Reshaping a nanobody against a Bacteroidales DUF3791 protein

The starting design is a 126-residue nanobody set against a helical surface of its target, a DUF3791 domain-containing protein from Bacteroidales. All structures and outcomes described here come from computation, and none has been measured.

Target sequence: MSLRISSDEELKTIFVSSCIETVANHLECSASDVYLRMQRVGFIEGYIWKYYDTLHTQSREYVLDDVLEALNNWEKVKITNNKDT

Starting nanobody: EVQLQASGGGLVQAGGSLRLSCAASGRTFGVNALAWFRQAPGKEREFVTAIRWSDGKTSYTDSVKGRFTISRDNAKNTVYLEMNSLKPEDTAVYYCATAPPGGFHLLLHSEHAEYWGQGTQVTVSS

Numbering runs sequentially along each chain, not by an antibody scheme. CDR3 supplies most of the contact: Pro101 rests against target Asn73, Trp74 and Val77, His105 against target Tyr62 and Asp66, and Leu106 against target Tyr47, Tyr51 and Thr54. In CDR1, Phe29 meets target Lys76 and Thr80, while Arg52 in CDR2 lies beside target Glu69. Each mutant alters the nanobody and is compared with the working design, the best so far.

1. Phe29 to Pro with Phe104 to Asn underperforms in silico. Phe29 lay against target Lys76 and Thr80, and Phe104 grazed target Asp66. The mutant cannot be placed reliably, so its contacts are unknown, though proline may distort CDR1.

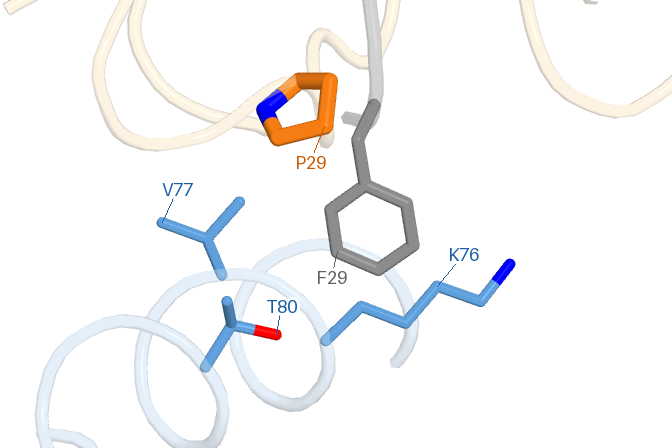
Phe29 to Pro near target Lys76, Val77 and Thr80, with the old side chain gray, the new one orange and target residues blue. In every panel, a dashed line is a polar contact in that particular model; the text goes by what most predictions agree on, which may be fewer bonds.

2. Gly103 to Glu with Leu106 to Met also underperforms, leaving no dependable pose. The Gly103 backbone hydrogen-bonded to target Tyr47, and Leu106 nestled against target Tyr47, Tyr51 and Thr54. A charged side chain may fit poorly where glycine sat so close.

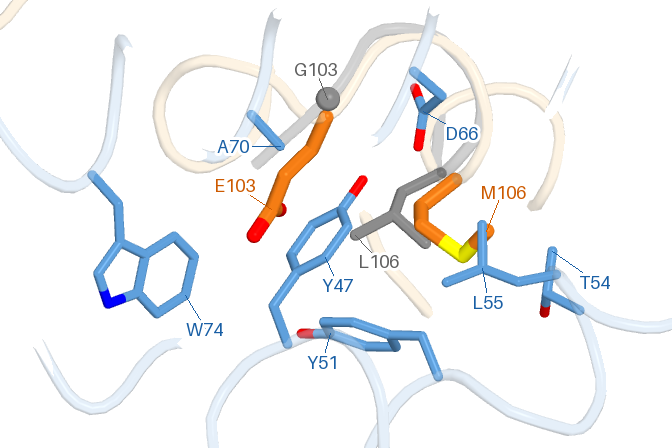
Gly103 to Glu and Leu106 to Met, overlaid on the earlier pose, near target Tyr47, Tyr51 and Asp66.

3. Combining Gly30 to Tyr, Gly102 to Ser and Gly103 to Leu gives a mutant that underperforms in silico. Gly30 and Gly102 only brushed the target, whereas Gly103 bonded to target Tyr47. The new placement is uncertain; added bulk or lost flexibility could be responsible.

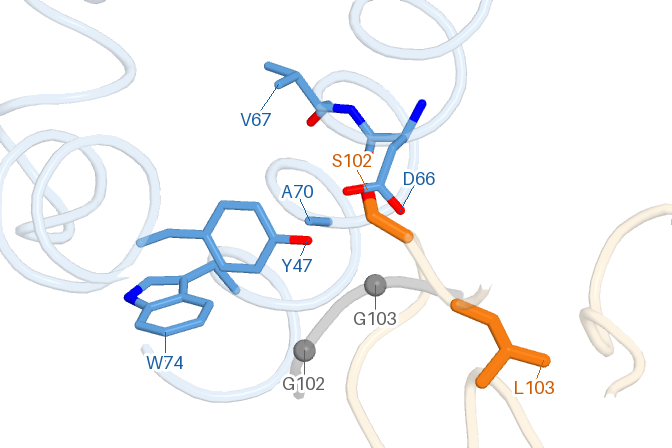
Gly102 to Ser and Gly103 to Leu, overlaid on the earlier pose, near target Tyr47, Ala70 and Trp74.

4. Phe29 to Leu with Gly102 to Leu outperforms the start in silico and becomes the working design. Leu102 reaches target Tyr47, Tyr51 and Trp74, plausibly covering aromatic surface that glycine left bare. Leu29 keeps target Thr80 but releases Lys76, and Pro101 trades its contact with target Val77 for a backbone hydrogen bond to Asn73. Either replacement could contribute.

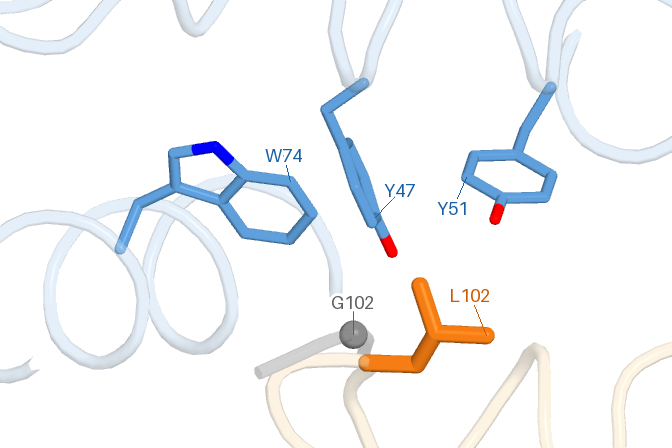
Gly102 to Leu beside target Tyr47, Tyr51 and Trp74.

5. With Leu102 to Phe and His105 to Thr, the mutant underperforms by a wide margin and finds no reliable placement. His105 hydrogen-bonded to target Tyr62 and Asp65. Threonine may be too short to fill that role, or phenylalanine too bulky for Leu102's aromatic surroundings.

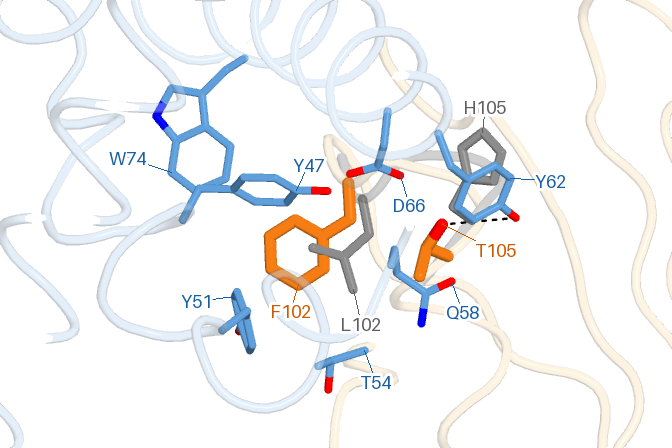
Leu102 to Phe and His105 to Thr near target Tyr47, Tyr62, Asp66 and Trp74.

6. Leu29 to Ile, Pro101 to Gln and Phe104 to Tyr together outperform the working design in silico and are carried forward. Ile29 extends from target Thr80 to Lys76 and Val77. Gln101 regains target Val77, with a backbone hydrogen bond to Trp74, while Tyr104 retains the backbone bond to target Glu69. Arg27 also gains a salt bridge to target Asp84. The broader contact may explain the gain.

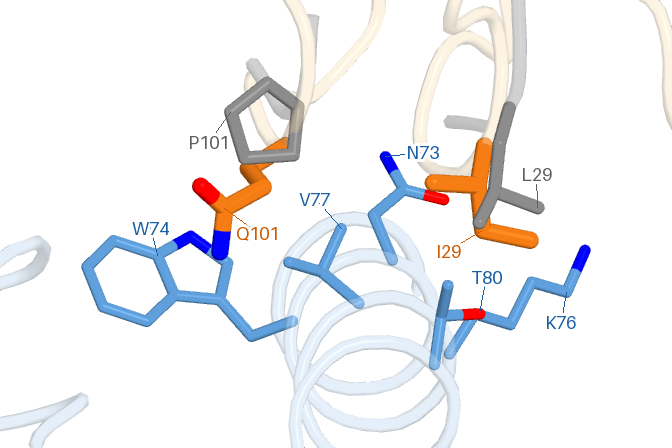
Leu29 to Ile and Pro101 to Gln beside target Asn73, Trp74, Val77 and Thr80.

7. A mutant carrying Arg52 to Phe, His105 to Thr and Leu106 to Val underperforms heavily. Phe52 still touches target Glu69 but cannot form arginine's salt bridges to it and Asp65. Thr105 loses target Tyr62 and Asp65, and Val106 loses target Thr54. Weaker pairing with the acidic patch is a likely contributor.

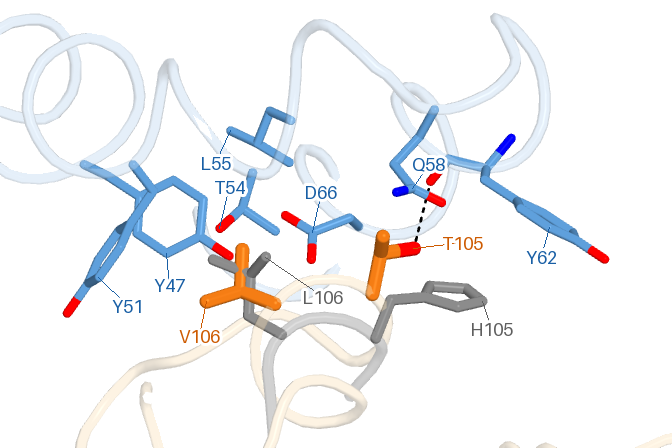
His105 to Thr and Leu106 to Val near target Thr54, Tyr62 and Asp66.

8. Lys57 to Thr with Leu106 to Val substantially underperforms in silico. Lys57 only skimmed target Asp65, and threonine makes no lasting contact. Val106 keeps target Tyr51 and Leu55 and adds a backbone bond to Asp66, but loses Tyr47 and Thr54. Leucine's extra reach probably matters, although the replacement is not isolated.

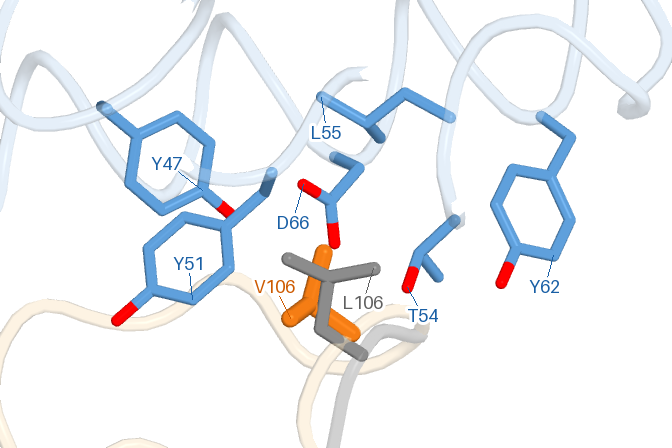
Leu106 to Val among target Tyr47, Tyr51, Thr54 and Leu55.

9. Arg27 to Glu with Gly103 to Val underperforms sharply, with no trustworthy pose. Arg27 engaged target Asn81 and Asp84, and glutamate could repel the latter. Valine, like the earlier side chains at 103, may obstruct the backbone's approach to target Tyr47.

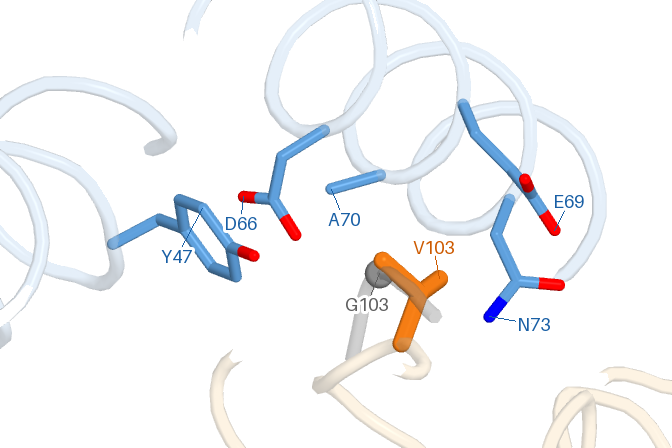
Gly103 to Val near target Tyr47, Asp66 and Ala70.

10. Ile29 to Leu with Tyr104 to Ile outperforms in silico, giving a new working design. Leu29 holds target Val77 and Thr80 but releases Lys76, and Ile104 preserves the backbone bond to target Glu69. Gly30 and His109 gain hydrogen bonds to target Asn73 and Tyr62, respectively, while Arg27's salt bridge disappears. These mixed shifts do not clearly explain the gain.

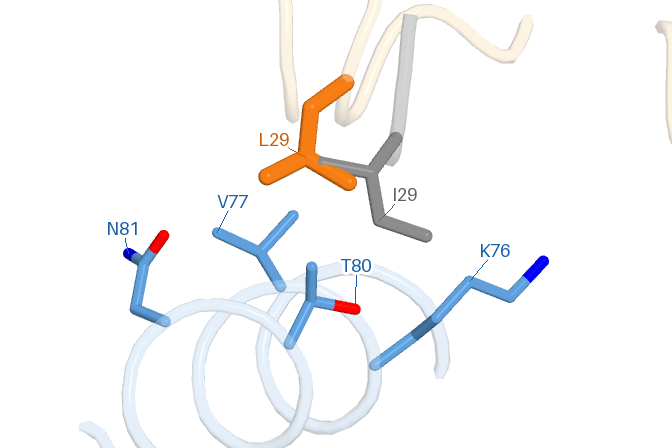
Ile29 to Leu beside target Lys76, Val77 and Thr80.

11. Pairing Leu29 to Phe with Leu106 to Pro greatly underperforms, and the complex cannot be modelled with confidence. Leu106 lay among target Tyr47, Tyr51, Thr54 and Leu55, its backbone bonded to Asp66. Proline lacks both leucine's reach and a backbone NH, making it a plausible cause.

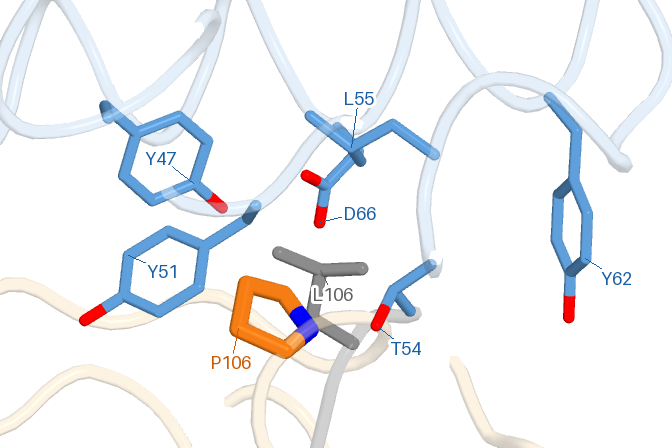
Leu106 to Pro near target Tyr47, Tyr51, Leu55 and Asp66.

12. Leu29 to Phe with Gly30 to Arg underperforms markedly in silico. Phe29 keeps leucine's partners, but Arg30 loses glycine's backbone bond to target Asn73 and merely grazes Val77. Hydrogen bonds from Asn32, Gly103 and His105 to the target also vanish, suggesting that a bulkier CDR1 unsettles the wider fit.

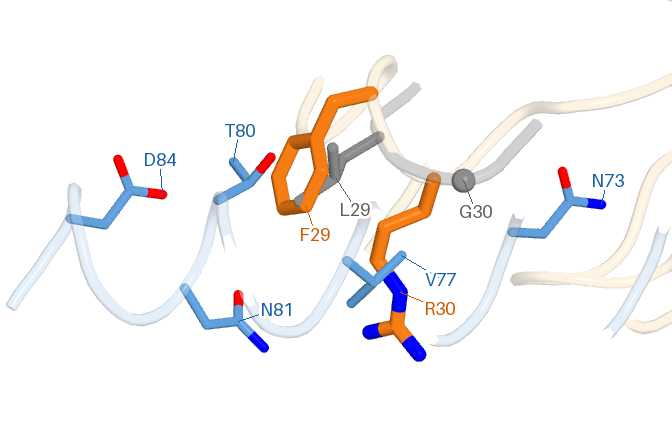
Leu29 to Phe and Gly30 to Arg near target Asn73, Val77 and Thr80.

13. Leu29 to Glu, Gly30 to Glu and Asn32 to Asp yield a mutant that underperforms by far. Glu29 leaves target Val77 and Thr80, and Glu30 touches Val77 instead of bonding to Asn73. Where Asn32 hydrogen-bonded to target Glu69, aspartate brings like charges together, which probably adds repulsion. CDR3 loses backbone bonds too.

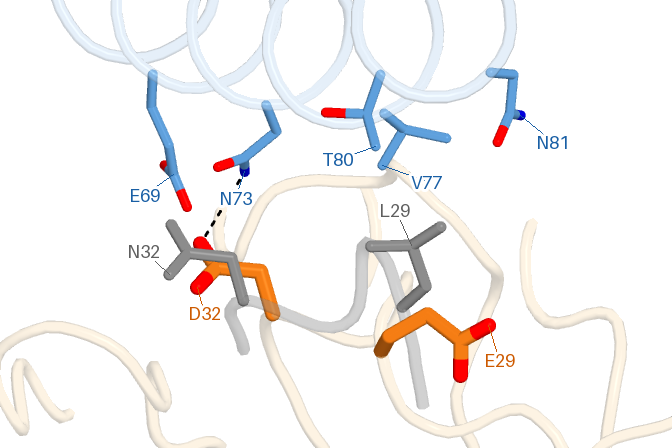
Leu29 to Glu and Asn32 to Asp near target Glu69, Val77 and Thr80.

14. Arg52 to Glu with Leu106 to Val strongly underperforms in silico and has no credible placement. Arg52 formed salt bridges with target Asp65 and Glu69, which would be expected to repel glutamate. Valine again shortens the side chain facing target Tyr47 and Tyr51.

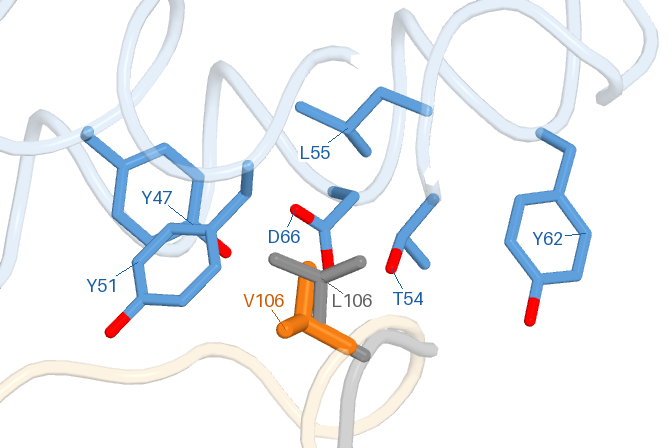
Leu106 to Val near target Tyr47, Tyr51, Thr54 and Leu55.

15. The mutant with Gly30 to Tyr and Gln101 to Ser underperforms considerably. Tyr30 touches target Val77 and hydrogen-bonds to Asn81, but gives up the Asn73 bond. Ser101 still meets target Trp74, yet loses its backbone bond there and the Val77 contact. Tyrosine's new contacts apparently cannot offset the losses.

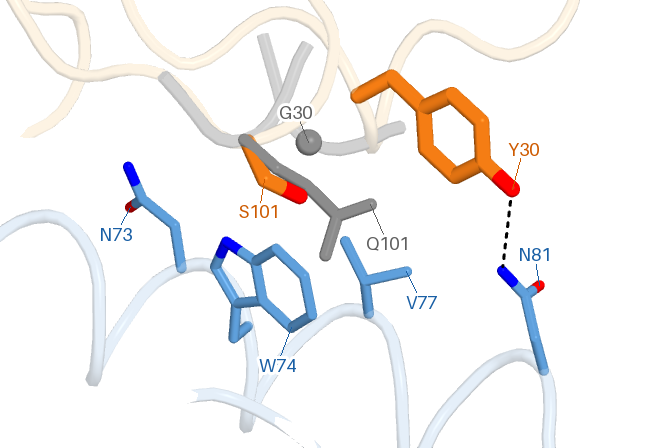
Gly30 to Tyr and Gln101 to Ser near target Asn73, Trp74, Val77 and Asn81.

16. Together, Asn32 to Asp, Arg52 to Lys and Ile104 to Tyr underperform severely in silico. Asp32 and Tyr104 lose the hydrogen bonds to target Glu69, and Lys52 pairs with Glu69 but no longer Asp65. Since Tyr104 belonged to an earlier working design, the poorer match to the acidic patch seems the likelier cause.

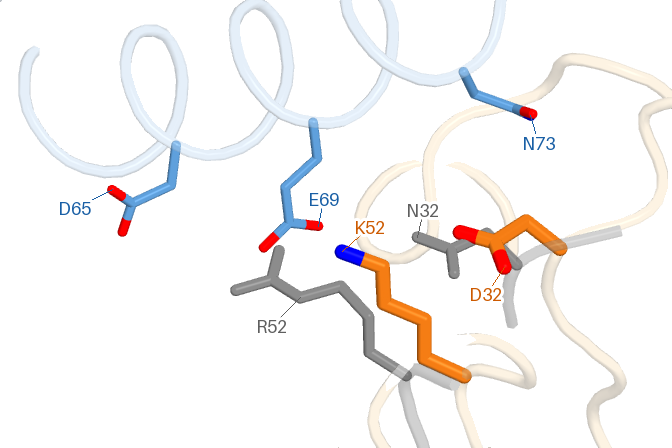
Asn32 to Asp and Arg52 to Lys near target Asp65, Glu69 and Asn73.

The best design overall is mutant 10, which far outperforms the start in silico and has a confidently predicted interface. It carries Phe29 to Leu, Pro101 to Gln, Gly102 to Leu and Phe104 to Ile.

Final nanobody: EVQLQASGGGLVQAGGSLRLSCAASGRTLGVNALAWFRQAPGKEREFVTAIRWSDGKTSYTDSVKGRFTISRDNAKNTVYLEMNSLKPEDTAVYYCATAPQLGIHLLLHSEHAEYWGQGTQVTVSS

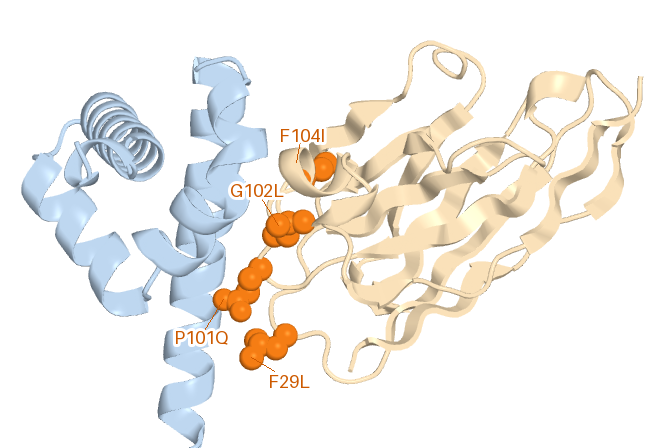
The final complex, with the target pale blue, the nanobody pale orange and side chains that differ from the start as orange spheres.

Because replacements always came in groups, individual preferences remain inferences. The predictions favor leucines at nanobody positions 102 and 106 against the target's aromatic patch around Tyr51, and leucine or isoleucine at 29 against target Val77 and Thr80. Gln101 suits target Trp74 and Val77. The acidic stretch of target Asp65, Asp66 and Glu69 is best met by Arg52, His105 and a neutral Asn32, while Ile104 engages it through its backbone. Nanobody His109 and His112 add contacts around target Thr54.

The predictions also favor keeping glycine at nanobody positions 30 and 103, whose backbones bond to target Asn73 and Tyr47. They argue against acidic replacements in CDR1 or at 52, proline at 29 or 106, and shorter side chains at 105 and 106.